# Designing a minibinder for a DUF4375 domain-containing protein

Target, a DUF4375 domain-containing protein from Eubacteriales: MTYNAINELIASAESSGHENFWNYDGEIFMLFYDKFQYTPYADIPDTAFMYMEINNWQGMSVRCGVWQYYESGSFQKGKFERVISFLKTNGEKEMADIYACGIHDYANEKYQQNFDYPEEWFDETERVDKWISDYEKYIFKWMYDLIIAHKSDVLALGEA

Starting binder: SPRFRLDVRLAALSLEAALNDPDLDDDTRELIEEIKDFIEGLDDEDERVGYSDIADALGVDVDDVLDALDAVKEYHAKRGLPNAGLYVFQRGPR

Folding the sequences together gives this model.
């Protein structure tokens, strides 16, 4: 994506404000994914990494139930720990605590034939789903604030 | 829904990325290509894609669909890559 295209996207999102960020969140996700889909996630910068993970966490909850986010992520070593660490370090203890509730050993080989996960795991992810639903505006503002606070880093991803 | 359209685009990108795996057998590679073509043809008004829906549409066993999608997950996990694109696929009865 060119610097000019990124600049137009971010400027439009910023001028629209956090309450309208749902109109831009998908395009900003695609900006990061197009840039980093072949980059080991350990090497992806914090802003892009955290944006993609929280956007997916929220999006999976709305579409499919958040348990699928945790199931898929269980194959990716160290991912959940990095999300939790960032959230705690940046004053988001409540979000970090609720995010942690859904983490389970979905990738364990014993479940890969029949997907017979323990029922209590779904009780926990249903609690996470409820929090995500109740805090929808908070999560979108959080994503907005993340992008705006690091706008120069996002623009630096563009090529001339 | 707008989120479904995003998830379809992400799934298509993740499926395409896995086709770069040199260790993929020919049958799995072909099935990944067919799954990609199927989801790219979905209506924007759809809200989910079931594994049985894919299997029925492609005339294959649902276990083959599961194996193909697991191969995509393993491609990304093995390389430590973001695997944002398989969220469109409904797994199991939940």
């Amino acid at each position: 994506m060119t610097y000019n295209a990124i600049n137009e996207l971010i400027a439009s999102a910023e001028s629209s404000g956090h309450e309208n960020f749902w109109n831009y969140d998908g395009e900003i996700f695609m900006l990061f994914y197009d840039k980093f889909q072949y980059t080991p996630y350990a090497d992806i910068p914090d802003t892009a990494f955290m944006y993609m993970e929280i956007n997916n966490w929220q999006g999976m909850s709305v579409r499919c139930g958040v348990w699928q986010y945790y199931e898929s992520g269980s194959f990716q070593k160290g991912k959940f720990e990095r999300v939790i660490s960032f959230l705690k370090t940046n004053g988001e203890k409540e979000m970090a605590d609720i995010y942690a509730c859904g983490i389970h050993d979905y990738a364990n080989e014993k479940y890969q034939q029949n997907f017979d996960y323990p029922e209590e795991w779904f009780d926990e992810t249903e609690r996470v789903d409820k929090w995500i639903s109740d805090y929808e505006k908070y999560i979108f503002k959080w994503m907005y604030d993340l992008i705006i606070a690091h706008k120069s880093d996002v623009l630096a991803l563009g090529e001339a | 829904s707008p989120r479904f359209r995003l998830d379809v685009r992400l799934a298509a990108l993740s499926l395409e990325a896995a086709l770069n795996d040199p260790d993929l057998d020919d049958d799995t590679r072909e099935l990944i290509e067919e799954i990609k073509d199927f989801i790219e043809g979905l209506d924007d008004e759809d809200e989910r894609v079931g594994y049985s829906d894919i299997a029925d549409a492609l005339g294959v066993d649902v276990d083959d669909v599961l194996d193909a999608l697991d191969a995509v997950k393993e491609y990304h996990a093995k390389r430590g890559l973001p695997n944002a694109g398989l969220y469109v696929f409904q797994r199991g009865p939940r």

All structures and binding effects here are computed, and none has been tested experimentally.

## 1. What does A77→V/N83→L do to the binder?

The pair is expected to help and is kept. V77, in helix 4, retains alanine's contact with target F75. Loop residue N83 only grazed target S72 and Q76, whereas leucine rests against both. Added nonpolar surface may explain the gain, though neither mutation is tested alone.

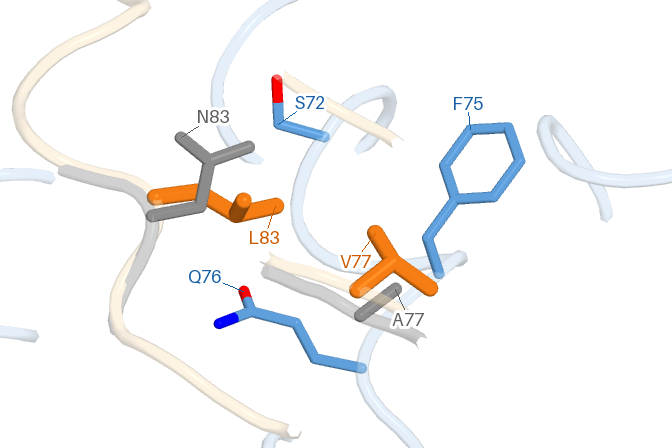
N83→L and A77→V by target S72, F75 and Q76, with old side chains gray, new ones orange and target residues blue. These views use one predicted model apiece and draw its polar contacts as dashes; only those that persist from model to model count as bonds in the text.

## 2. How does L10→F/P82→K/L83→Q/R94→Y fare?

This mutant is computed to be highly unfavorable and is dropped. It cannot be placed reliably on the target, so its contacts are unknown. It replaces L10, which lay against target F29, M30 and Y33, and makes two nonpolar loop residues polar.

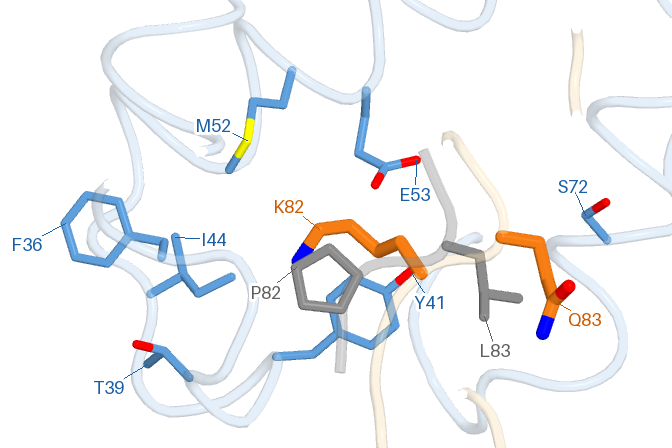
P82→K and L83→Q near target Y41, I44, E53 and S72.

## 3. What about R91→H?

Histidine is expected to help, giving a new best design so far. This loop position keeps its contact with target F115 but loses its salt bridge to target E71. Meanwhile, binder R3 gains a hydrogen bond to target N56. The salt bridge appears dispensable.

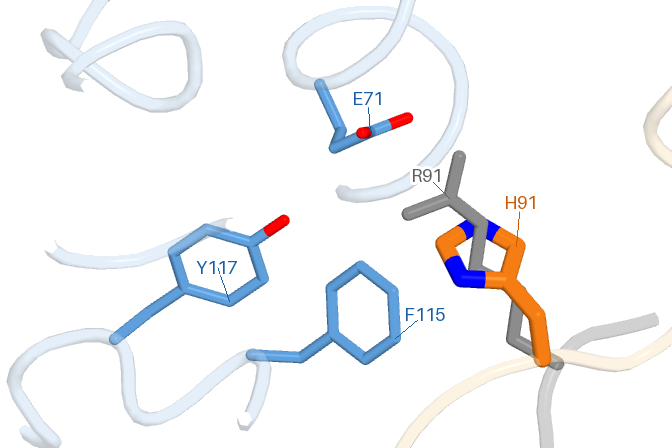
R91→H with target E71, F115 and Y117.

## 4. What follows from S14→E?

The computed effect is neutral, so serine stays. Either side chain hydrogen-bonds from helix 1 to target Y33, which may be why the swap matters little.

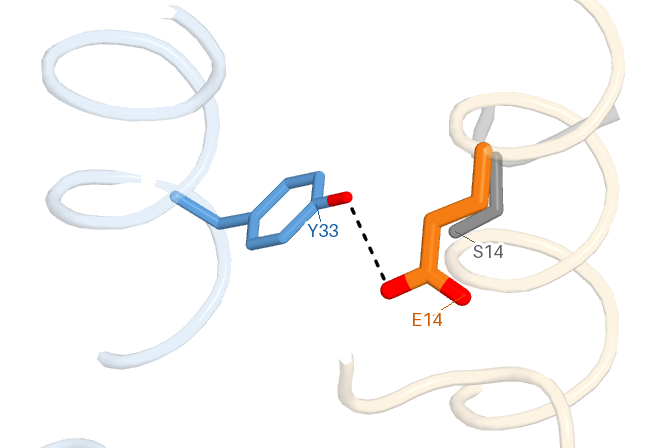
S14→E beside target Y33.

## 5. How does L13→F/R79→Q compare?

The pair is expected to hurt badly and is discarded. In helix 1, F13 keeps target Y33 and reaches M30, but loses leucine's backbone hydrogen bond to target Q37. Position 79 skims target P40 either way. The ring may be too bulky, although its effect is not isolated.

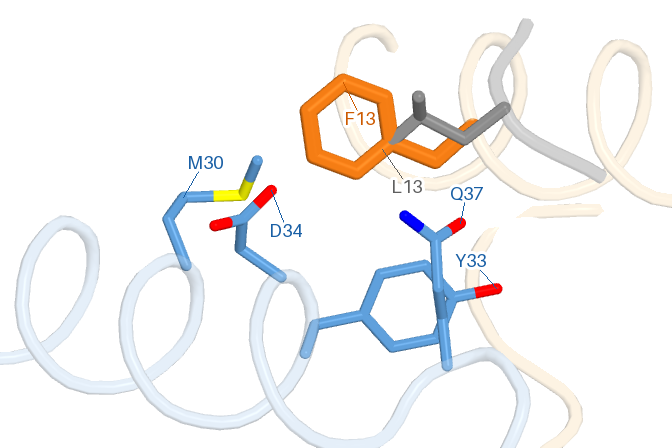
L13→F among target M30, Y33, D34 and Q37.

## 6. What happens with R9→L/S14→N/E47→G/P82→G?

These mutations are computed to be very unfavorable and are dropped. No dependable binding arrangement emerges. Leucine cannot reproduce R9's salt bridge to target E27, and glycine may loosen the loop where P82 met target Q37 and I44.

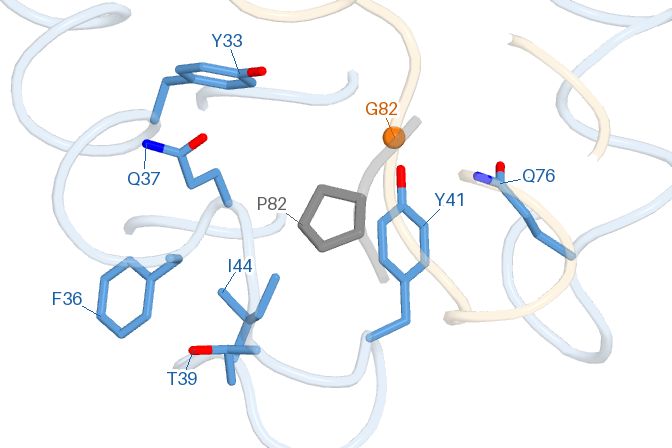
P82→G near target Y33, Q37, Y41 and I44.

## 7. What does L81→S/V88→Y bring?

A strongly unfavorable prediction rules this mutant out. Loop residue 81 keeps its backbone hydrogen bond to target Q76, but serine gives up leucine's contacts with target Y38 and T39. Y88, in helix 5, makes only glancing contacts, and the binder settles differently. Losing leucine's nonpolar bulk is a plausible cause.

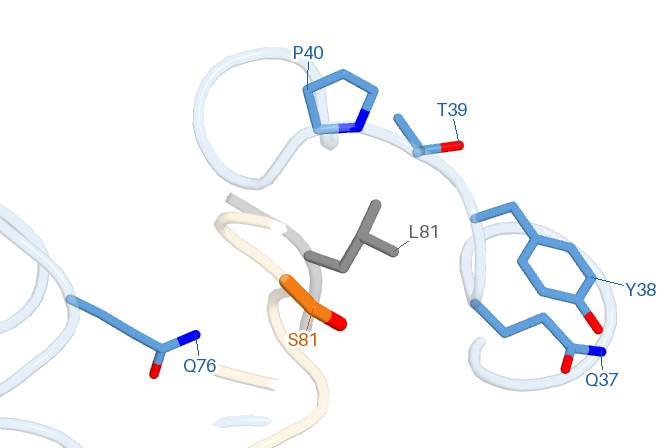
L81→S by target Y38, T39, P40 and Q76.

## 8. How about P2→K/D7→E/K73→R/G92→P?

The set is computed to be favorable and is carried forward. At the start of helix 1, K2 adds a hydrogen bond to the backbone of target N23, while E7 preserves the salt bridge to target R63. R73 stays against target F75 but loses lysine's salt bridge to E71, and P92 brushes target W67 and Q68. The credit cannot be divided.

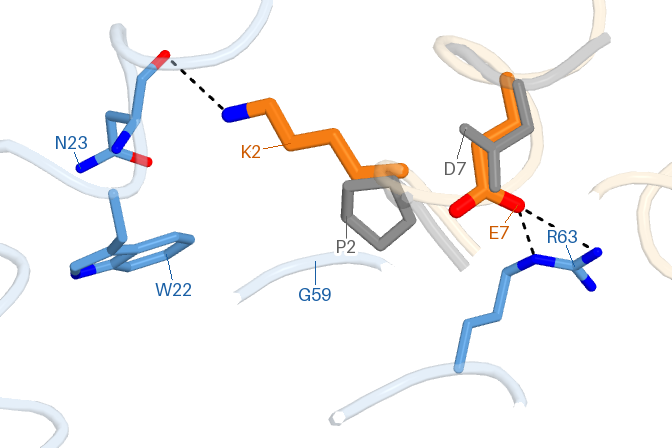
D7→E and P2→K with target W22, N23, G59 and R63.

## 9. What comes of L10→F/L13→V/P82→Y/L83→V?

The mutant is expected to hurt greatly and is set aside. F10 keeps leucine's partners, but the shorter V13 loses target M30 and Q37. Y82 trades target Q37 and I44 for M52 and hydrogen bonds to E53 and N56, while V83 leans on target Q76. New hydrogen bonds do not guarantee a better prediction.

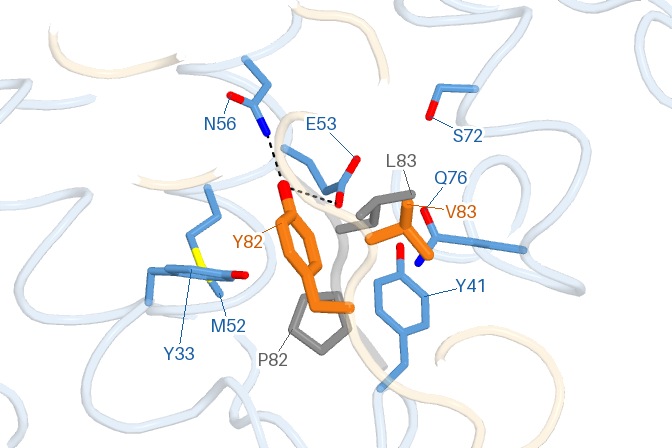
P82→Y and L83→V near target Y33, M52, E53, N56 and Q76.

## 10. How does L6→I/A17→L/P93→K turn out?

It is computed to be far less favorable than the best design so far, which stands. In helix 1, I6 still meets target G26 and M30, and L17 still meets Y38. K93 settles against target F115. Elsewhere, binder R9 loses its salt bridge to target E27, hinting that the altered side chains disturb the helix's fit.

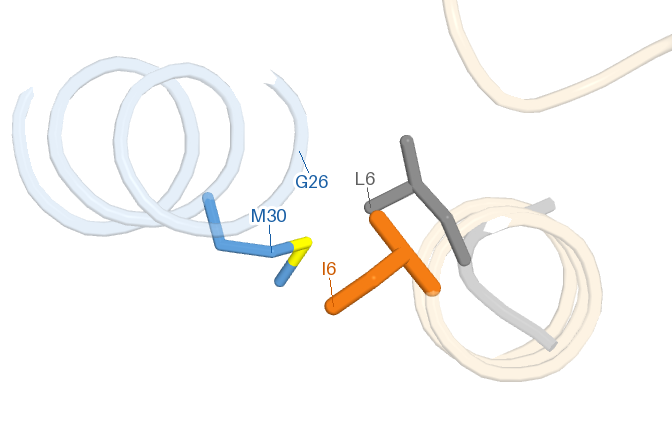
L6→I beside target G26 and M30.

## 11. What is the effect of F4→V/R94→Q?

Both are dropped, as together they are expected to hurt severely. V4 still touches target R63, but terminal Q94 only grazes target F122, where arginine lay firmly. Smaller side chains may cover less surface, though the contacts hardly explain so large a loss.

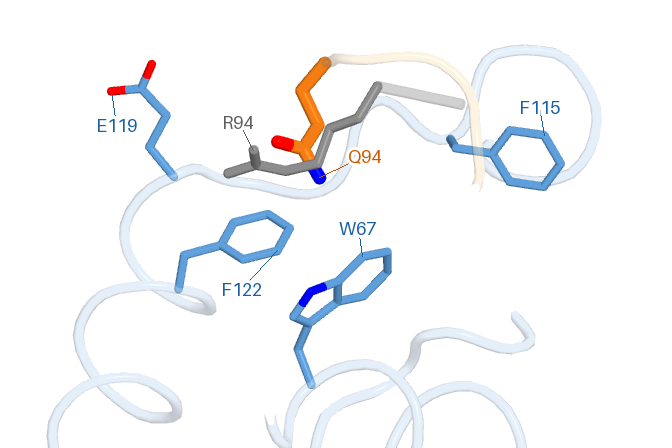
R94→Q near target W67, F115, E119 and F122.

## 12. And R3→L/E7→R/Y87→F?

This combination is computed to be unfavorable and is not kept. L3 loses the hydrogen bond to target N55, and F87 the one to N56. R7 bonds to target N56 instead but forfeits the salt bridge to R63. Putting a positive charge near that arginine may be costly.

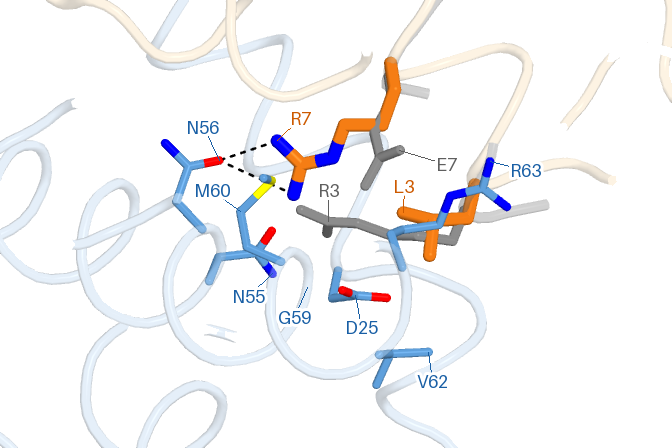
R3→L and E7→R around target N55, N56, V62 and R63.

## 13. What does S14→E/A84→Y/Y87→T change?

These mutations are expected to help and join the best design so far. Loop residue Y84 keeps alanine's partners, target F29 and Y33, extends to M52, E53 and N56, and hydrogen-bonds to E53. In helix 5, the smaller T87 leaves target N56, retains M60, and adds Q68 and a backbone hydrogen bond to R63. E14 now also lies against target Y33. Since S14→E alone was neutral earlier, the other two probably matter more, perhaps with threonine making room for tyrosine.

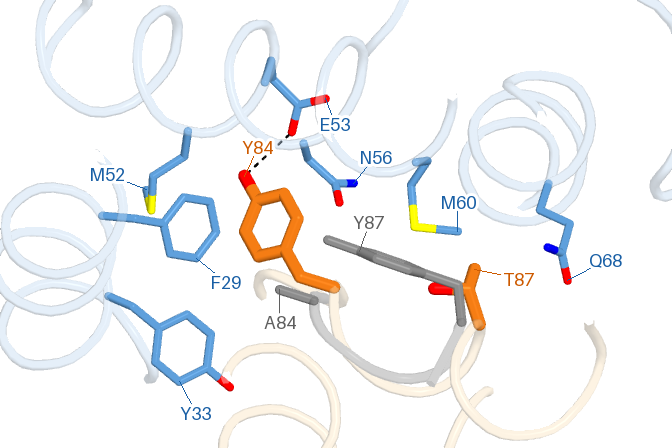
A84→Y and Y87→T among target F29, Y33, M52, E53, N56, M60 and Q68.

## 14. Where does A17→V/L83→N lead?

The pair is computed to be sharply unfavorable and is discarded. V17 adds target Q37 to its Y38 contact, but nearby binder L13 and E14 lose their hydrogen bonds to the target. N83, like leucine, skims target S72 and Q76. Crowding at 17 would fit both this mutant and the earlier A17→L, though neither isolates it.

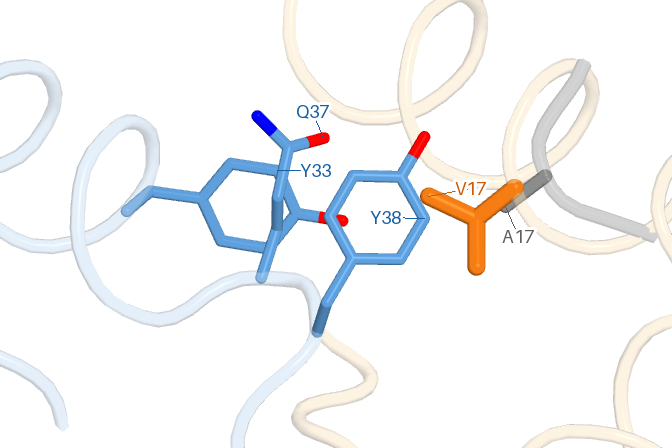
A17→V by target Y33, Q37 and Y38.

## 15. What does L83→V/P92→E do?

Little change is expected, and the pair is not adopted. V83 touches target S72 and Q76 as lightly as leucine, and neither residue at 92 consistently reaches the target. Such marginal contacts may explain the tolerance.

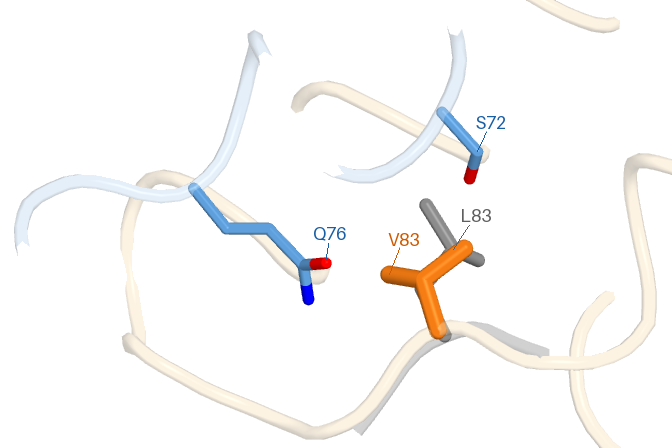
L83→V beside target S72 and Q76.

## 16. How does E7→L/L83→P/Q90→M/P92→G perform?

It is expected to hurt substantially and is dropped, with no trustworthy placement on the target. L7 cannot form the salt bridge to target R63, and moving proline in and out of the loops may reshape them. Q90 had only brushed target Q68.

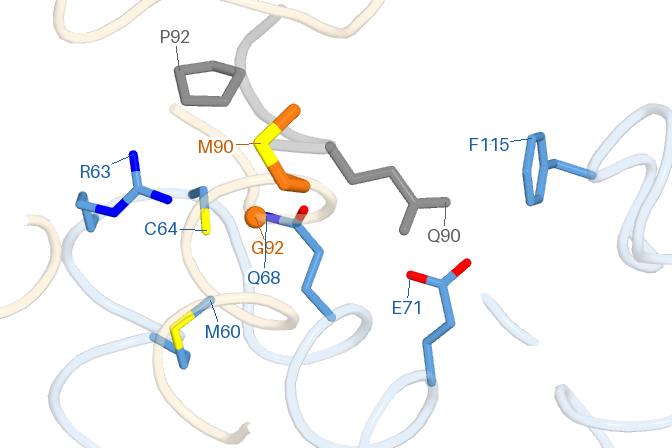
Q90→M and P92→G, laid onto the earlier design's pose, near target R63, Q68, E71 and F115.

## 17. What results from R3→I/L13→E/N20→Y?

The mutant is computed to be about even with the best design so far, which stays. I3 loses hydrogen bonds to target N55 and N56 but keeps G59 and R63 and adds V62, so nonpolar contact may compensate. E13 still lies against target Y33 and hydrogen-bonds to Q37. Y20 finds no lasting partner.

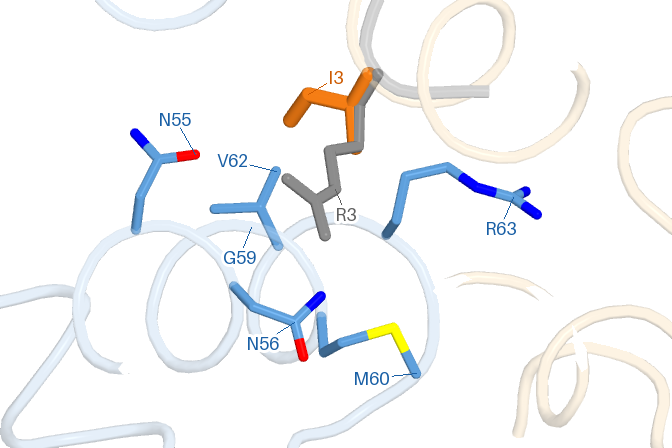
R3→I among target N55, N56, G59, V62 and R63.

## What this target wants from a binder

The best design overall is mutant 13, which carries the mutations from mutants 1, 3, 8 and 13. It is computed to be far more favorable than the start, with a confidently modeled interface.

Final binder: SKRFRLEVRLAALELEAALNDPDLDDDTRELIEEIKDFIEGLDDEDERVGYSDIADALGVDVDDVLDALDAVREYHVKRGLPLYGLTVFQHPPR

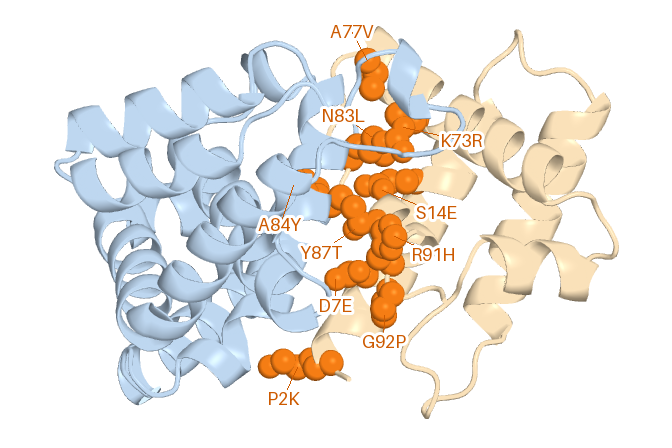
The final complex, with the target pale blue, the binder pale orange and side chains that differ from the start as orange spheres.

The predictions favor covering target F29, M30 and Y33 with leucines at binder positions 6 and 10. Next to them, binder Y84 reaches target M52 and E53, paired with a small residue at 87. Helix 1 also suits an acid at 7 facing target R63, lysine at 2 near target D25, and alanine at 17 against target Y38.

Further along the binder, the favored residues are valine at 77 against target F75, leucine at 81 against Y38, proline at 82 against I44, and histidine at 91, which ends up against W67. There is some latitude at binder positions 3, 13, 14, 83 and 92.

The predictions argue against phenylalanine at 10 or 13, larger residues at 17, removing the acid at 7, and replacing L81, P82 or R94. These warnings all come from combined mutations, so each remains an inference.